Designing a minibinder against a bacterial Knr4/Smi1-like protein

The target is a bacterial Knr4/Smi1-like domain-containing protein, possibly represented here by a single domain. Its binding site combines helix, loop and strand residues, mixing nonpolar side chains with many acidic ones.

Target sequence: MWKEKLEILKKEMELYQEKTNSGIVDKEILKFQREVRKEFGYELPPDYLKLLKYINGFEYNGFILYQVDEYLTNVTSVNQHVSEFIDTNKIWYEIEENKEYIFIGDSDISFWVYSLHEKIYYELDKPVTDNIINKFKTLDELLESFFSDVLPEE

Starting binder, 90 residues: SEIIELAEKLAIKLMKRLGLSDEEAEKFMKQFKLELKLRALANAKRGGYYYDYDDDDDDDAYIRYLFMFLIKVAEYNKKNKRKEEKEQKQ

Backbone model:
């Protein structure tokens, strides 16, 4: 379960006086969803919104899950300042082919995305979006893979 | 800036030598510039000095990032060649 791996990471981060962000509340989720519809014209998957209510973005050793943009929240980014969802996706969408995806995170070697057309999550191989590394039916499956990559091998 | 333009032209030539089409090379260079734009945005939001690596006098840093990006492109191209060979055998 990826939440167990996240708890291990939280403890490791606390040794260095680093803390993860708290989740956002329902009012902020609704505001975020409305702004995403306004900016991009699509609906966020419900399991992604559920993730943001649990943890609002994450960054560790270059592995990034995007946070809700700070102007849409009151307090939740004070622990980590992570790449913001709307601002980051606006930049990725300067390449037209990238508009097929909702980008929810990246690392040095991967994009972590949701395909709007296929309704499936993917890990894509950087530097572009043409090569699929992994395919996930659920966000939980994606997050298990993501956090397994964040943890040191052993 | 003239050094950066030369480095970008050389990067495109290297990508084509790896077997990328003109269209692929152009897309990869645009992706690189988007990643640099995101770095600049993150630095600006942290309240420090704003540095625009595209327009800064620090050409060495830009060239190092471009070199690191080209390594990723070579790895991407190698993986795609292996995938194509595997599919042809099946």
């Amino acid at each position: 379960m990826w939440k167990e791996k996240l708890e291990i990471l939280k403890k490791e981060m606390e040794l260095y006086q680093e803390k993860t962000n708290s989740g956002i509340v329902d009012k902020e989720i609704l505001k975020f969803q409305r702004e995403v519809r306004k900016e991009f014209g699509y609906e966020l998957p419900p399991d992604y919104l559920k993730l943001l209510k649990y943890i609002n973005g994450f960054e560790y050793n270059g592995f990034i899950l995007y946070q809700v943009d700070e102007y849409l929240t009151n307090v939740t980014s004070v622990n980590q300042h992570v790449s913001e969802f709307i601002d980051t996706n606006k930049i990725w969408y300067e390449i037209e082919e990238n508009k097929e995806y909702i980008f929810i995170g990246d690392s040095d070697i991967s994009f972590w995305v949701y395909s709007l057309h296929e309704k499936i999550y993917y890990e894509l191989d950087k530097p572009v979006t043409d090569n699929i590394i992994n395919k996930f039916k659920t966000l939980d499956e994606l997050l298990e893979s993501f956090f397994s990559d964040v943890l040191p091998e052993e | 800036s003239e050094i950066i333009e030369l480095a970008e032209k050389l990067a495109i030539k290297l990508m084509k030598r790896l077997g990328l089409s003109d269209e692929e090379a152009e897309k990869f260079m645009k992706q690189f510039k988007l990643e640099l734009k995101l770095r600049a945005l993150a630095n600006a939001k942290r309240g420090g000095y704003y540095y625009d690596y595209d327009d800064d006098d620090d050409d060495d840093a830009y060239i190092r990032y471009l070199f690191m990006f080209l390594i990723k492109v070579a790895e991407y191209n190698k993986k795609n060649k292996r995938k194509e060979e595997k599919e042809q055998k099946q």

At the outset, the binder's second helix lies against target Ile91, Trp92, Glu94 and Ile95, while its third helix meets the target loop containing Pro127 and Val128. All structures and binding effects described here are computed predictions, not experimental findings. Each mutant is made from the best design so far, called the parent sequence, and its changes are carried forward only where stated.

1. Q31W and E35D alter the binder's second helix, where Gln31 touches target Trp92, Ile95 and Pro127, and Glu35 meets target Trp92 and forms a salt bridge with target Lys126. The mutant is predicted to engage the target about as strongly as the parent sequence. Trp31 reaches additional target residues, including Phe111 and Val128, whereas the shorter Asp35 holds no steady contact. A gain may be cancelling a loss.

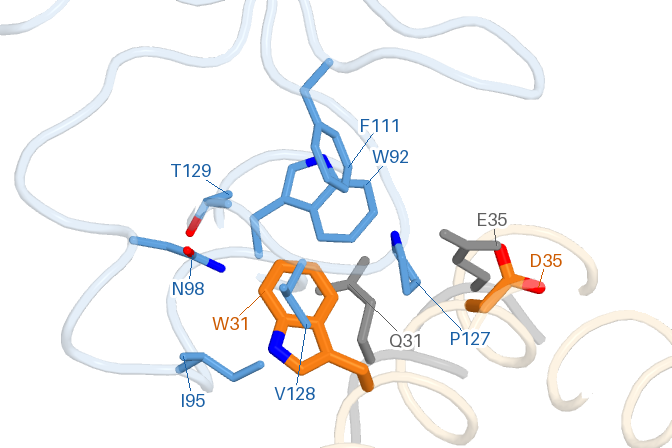
Q31W and E35D, with old side chains in gray, new ones in orange and target residues, including Trp92, Ile95 and Phe111, in blue. The close-ups each come from a single predicted structure, whose polar contacts are dashed; the text goes by what most predictions agree on, which may be fewer bonds.

2. L34W and L41K replace two binder leucines. Leu34 sits among target Ile91, Trp92, Glu94 and Ile95, and Leu41 rests on target Asp87. Predicted affinity falls sharply. The binder cannot be placed reliably, so its new contacts are unknown. Tryptophan may be too bulky at position 34, although either change could be responsible.

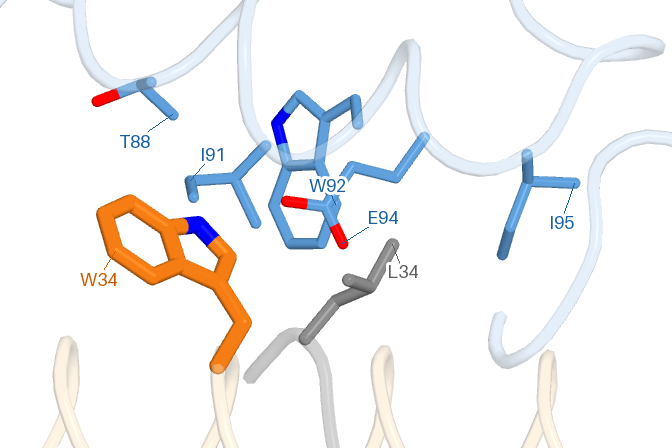
L34W beside target Ile91, Trp92, Glu94 and Ile95.

3. Q31L makes the binder's contact with target Trp92 and Ile95 nonpolar, and K37E reverses the charge of a lysine that touches target Ile91 and pairs with target Glu94. This mutant is expected to bind worse than the parent sequence. No dependable complex emerges. Repulsion between binder Glu37 and target Glu94 is a plausible cause, and the leucine's own effect remains unknown.

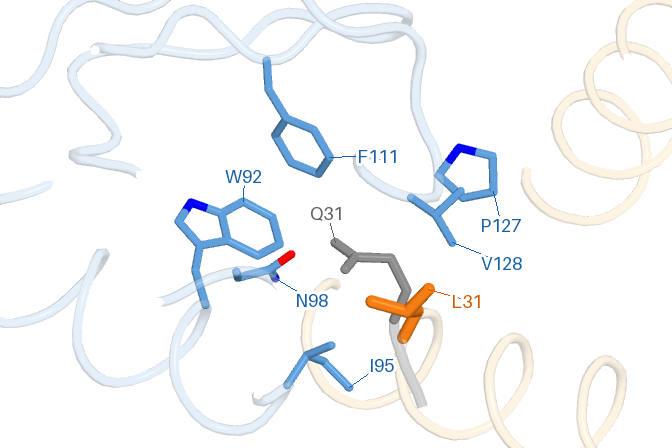
Q31L near target Trp92, Ile95, Phe111 and Pro127.

4. K30Q replaces a second-helix lysine that lies against target Glu94 and Ile95 and forms a hydrogen bond to the backbone of the former. The modelled mutant engages the target about as strongly as the parent sequence. Gln30 keeps only the contact with target Ile95, but binder Lys27 gains a salt bridge to target Glu97, which may compensate.

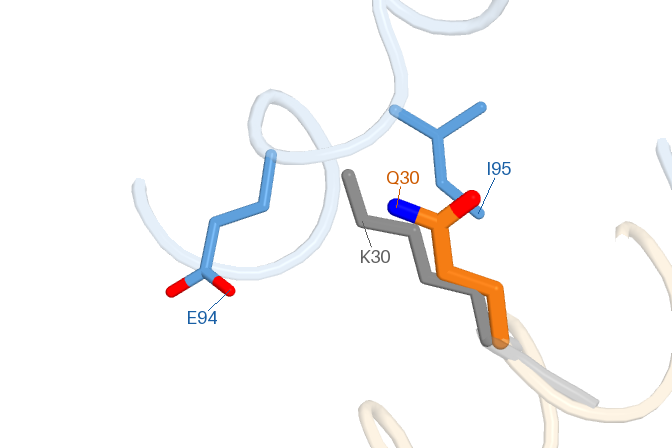
K30Q with target Glu94 and Ile95.

5. L34E puts an acid in place of the leucine nestled among target Ile91, Trp92, Glu94 and Ile95, while E35Q neutralizes the partner of target Lys126. Computed affinity worsens greatly. The binding geometry becomes uncertain. Burying a carboxylate in nonpolar surroundings, beside another acid, is likely to be costly, and giving up the salt bridge may add to the penalty.

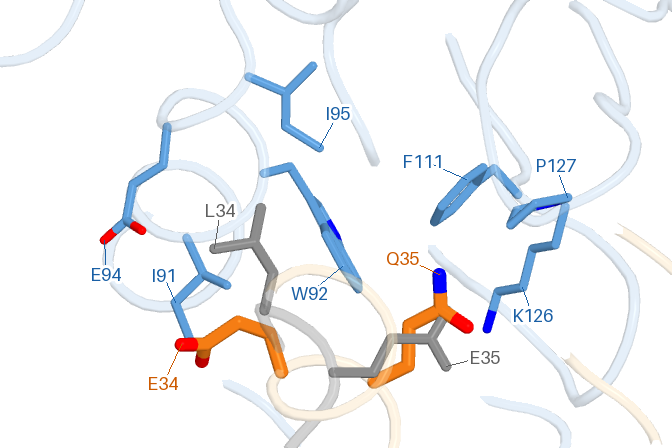
L34E and E35Q with target Ile91, Trp92, Glu94 and Lys126.

6. K30Y substitutes an aromatic ring for the lysine that reaches the backbone of target Glu94. The mutant is predicted to bind worse than the parent sequence, and it has no well-defined position on the target. Since glutamine is tolerated without that hydrogen bond, the bulk or rigidity of tyrosine seems the likelier difficulty.

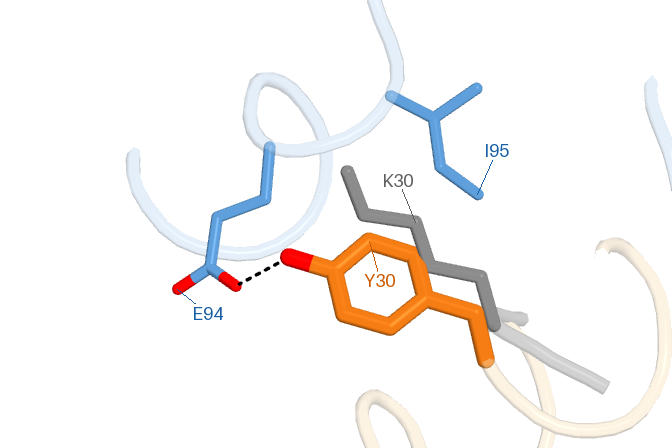
K30Y beside target Glu94 and Ile95.

7. L41D changes the leucine next to target Asp87, and F69M changes a third-helix phenylalanine resting on target Pro127. In the model, this mutant engages the target less strongly than the parent sequence. Its contacts cannot be assigned with confidence. The two aspartates may repel each other, and methionine may cover the proline less well than a flat ring does.

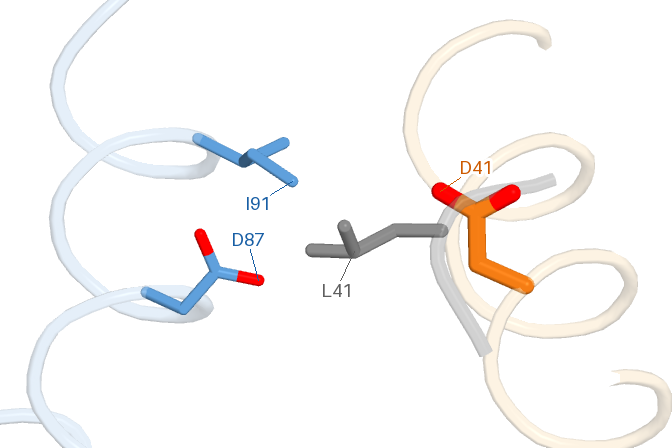
L41D near target Asp87 and Ile91.

8. K37W replaces the lysine that touches target Ile91 and pairs with target Glu94, and L41D again replaces the neighbor of target Asp87. Predicted affinity declines. Trp37 still touches target Ile91 but cannot form a salt bridge, and Asp41 makes no lasting contact. Binder Lys27 also loses its bridge to target Asp130. Poorer charge matching is a reasonable explanation, though neither change is isolated.

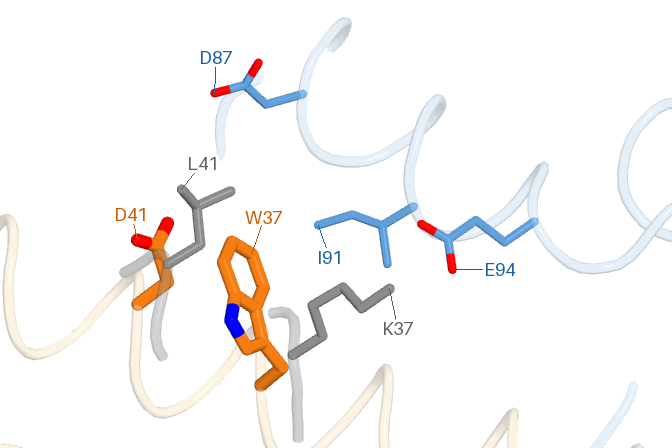
K37W and L41D with target Asp87, Ile91 and Glu94.

9. K27Q removes a lysine that touches target Val128 and pairs with target Asp130, while L38M changes a leucine set against target Thr88, Ile91 and Trp92. The mutant is expected to bind worse than the parent sequence. Without a trustworthy structure, the lost charge and an altered fit at position 38 both remain possible causes.

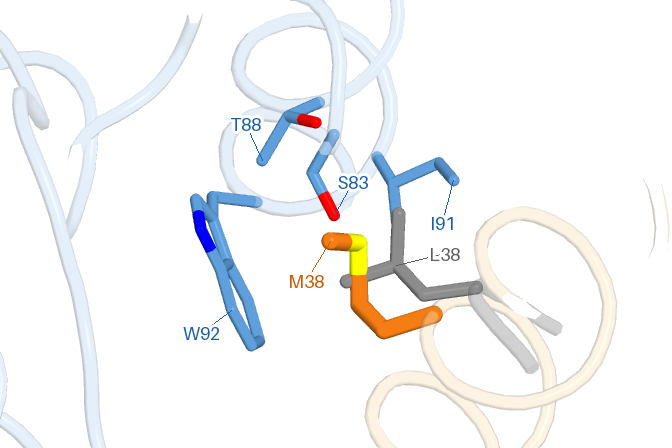
L38M among target Ser83, Thr88, Ile91 and Trp92.

10. L38I reshapes the same leucine over target Thr88, Ile91 and Trp92, and K72R replaces a third-helix lysine hydrogen-bonded to the backbone of target Asp108. The mutant is predicted to engage the target more strongly than the parent sequence, and both changes are carried forward. Ile38 and Arg72 keep their predecessors' partners, so the contacts do not explain the gain.

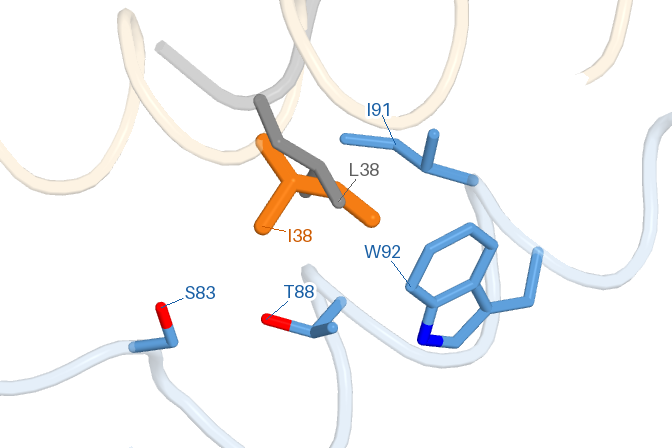
L38I among target Ser83, Thr88, Ile91 and Trp92.

11. L34F enlarges the leucine beside target Ile91 and Trp92. Y76T shortens a third-helix tyrosine that covers target Pro127, Val128 and Asn131 and forms a hydrogen bond to target Asp130. Modelled affinity drops steeply, and no reliable arrangement is found. Phenylalanine may crowd one part of the site while threonine leaves another uncovered.

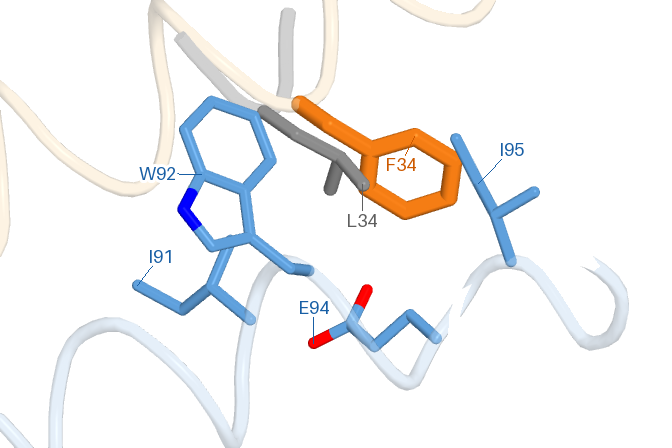
L34F beside target Ile91, Trp92, Glu94 and Ile95.

12. V73W enlarges a third-helix valine that only grazes target Pro127. The mutant is predicted to bind worse than the parent sequence. Trp73 lies against target Pro127 and Val128, while binder Arg72 trades its hydrogen bond to target Asp108 for a salt bridge to target Asp125. The large ring may disturb its neighbors enough to outweigh the added contact.

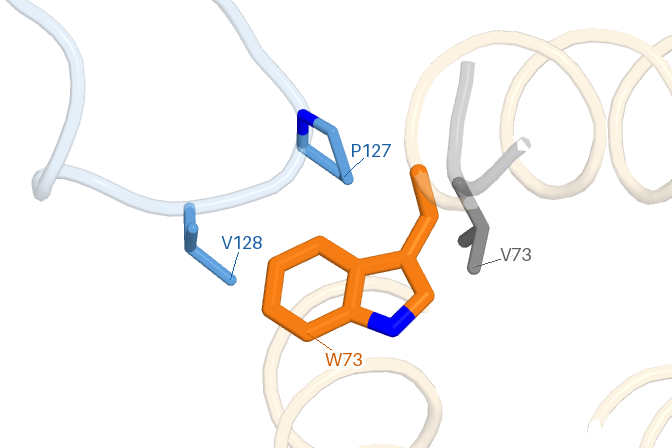
V73W with target Pro127 and Val128.

13. F28Y adds a hydroxyl to the second-helix ring lying on target Pro127 and Val128, and A42V enlarges an alanine that scarcely reaches target Ser83. The modelled mutant engages the target more strongly, and it becomes the parent sequence. Tyr28 keeps the ring's contacts, and Val42 settles against target Ser83. Binder Lys45 and Tyr76 gain contact with target His81 and Asp125, respectively, while binder Leu41 leaves target Asp87. Better filling near position 42 may help, but the two changes cannot be separated.

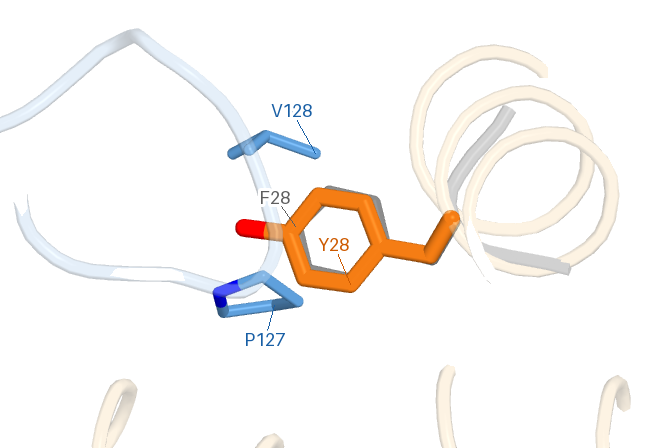
F28Y with target Pro127 and Val128.

14. L34M replaces the leucine among target Ile91, Trp92, Glu94 and Ile95, and V73A trims the valine that now rests on target Pro127. Predicted affinity decreases. Met34 retains the nonpolar partners but loses target Glu94, and Ala73 has no stable contact. Packing probably loosens at one or both positions.

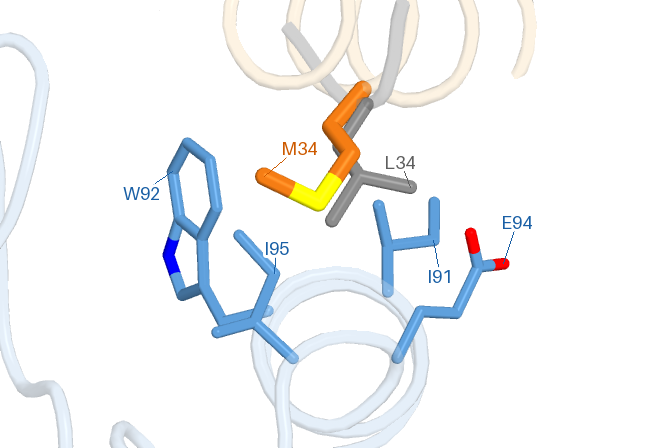
L34M beside target Ile91, Trp92, Glu94 and Ile95.

15. Q31M replaces the glutamine that, in this parent sequence, touches target Trp92 and Ile95. The mutant is expected to bind better, and the change is kept. Met31 preserves both contacts and extends to target Phe111 and Val128. The gain belongs to this single change, probably because a flexible nonpolar chain suits the hydrophobic cluster better than an amide does. Tryptophan reaches the same residues in mutant 1, where E35D may mask a benefit.

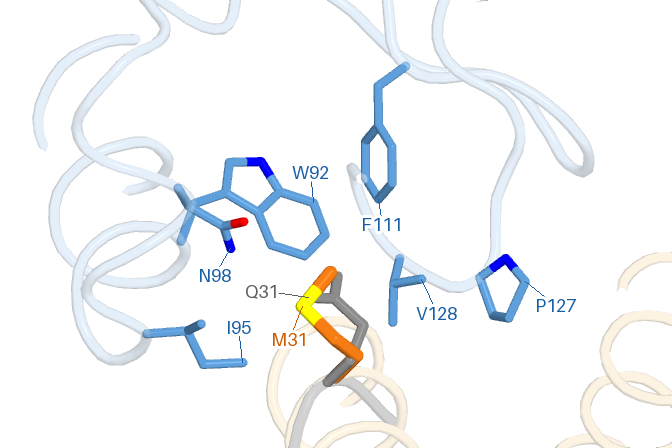
Q31M among target Trp92, Ile95, Phe111 and Val128.

16. V73E introduces a charge at the valine on target Pro127, and N80H replaces a third-helix asparagine hydrogen-bonded to target Asn131. Computed affinity worsens. Glu73 still touches the proline, but His80 finds no steady partner. Binder Lys30 loses its hydrogen bond to target Glu94, and binder Lys45 its salt bridge to target Glu70. These lost polar links and a charge held against a nonpolar ring may both contribute.

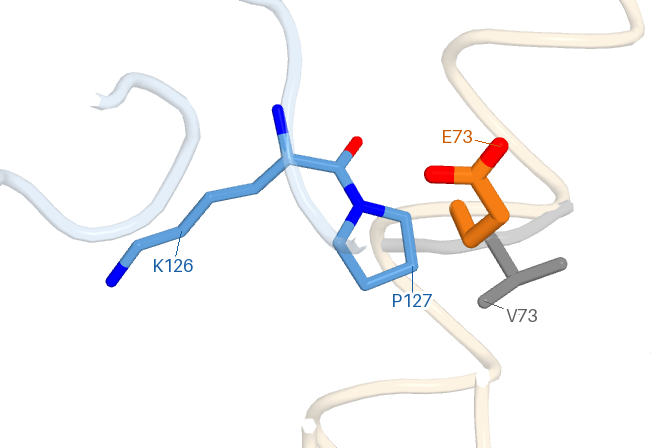
V73E near target Lys126 and Pro127, with the old binder superimposed on the new pose.

The best design overall is mutant 15, which carries F28Y, Q31M, L38I, A42V and K72R. It is predicted to bind far better than the starting binder, with a confidently modelled interface.

Final sequence: SEIIELAEKLAIKLMKRLGLSDEEAEKYMKMFKLELKIRALVNAKRGGYYYDYDDDDDDDAYIRYLFMFLIRVAEYNKKNKRKEEKEQKQ

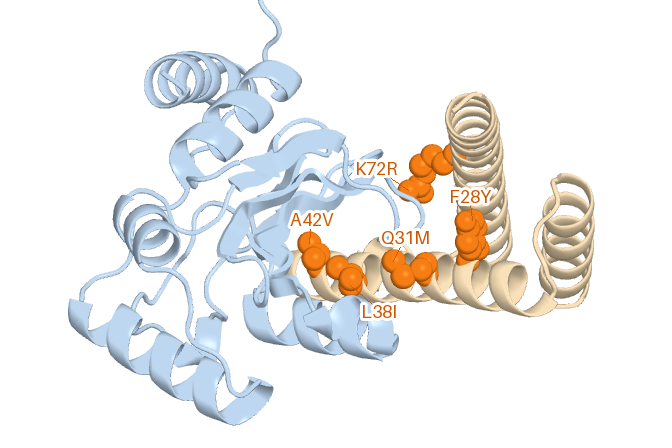
The final complex, with the target in pale blue, the binder in pale orange and side chains that differ from the start as orange spheres.

For this target, the predictions favor a nonpolar stripe on the binder's second helix, with Met31, Leu34 and Ile38 covering the surface around target Ile91, Trp92 and Ile95. Methionine at position 31 has the most direct support. Leucine is the safest choice at position 34, since every replacement fares worse, although each comes with a second change. Binder Val42 extends the stripe toward target Ser83. Over the target's Pro127 loop, the favored design places aromatic rings at binder positions 28, 69 and 76, with a compact valine at 73.

Around this core, the predictions favor positive charges facing target acids: binder Lys27 with Glu97 and Asp130, Lys37 with Glu94, Lys45 with Glu70 and Glu84, Arg46 with Glu59, and Lys79 with Asp125. They also favor retaining binder Glu35 opposite target Lys126, and hydrogen-bonding side chains at binder positions 72 and 80. Binder position 30 accepts lysine or glutamine. The clearest things to avoid are tyrosine at 30 and tryptophan at 73, while the paired changes also caution against large rings at 34 and acids at 34, 37, 41 and 73.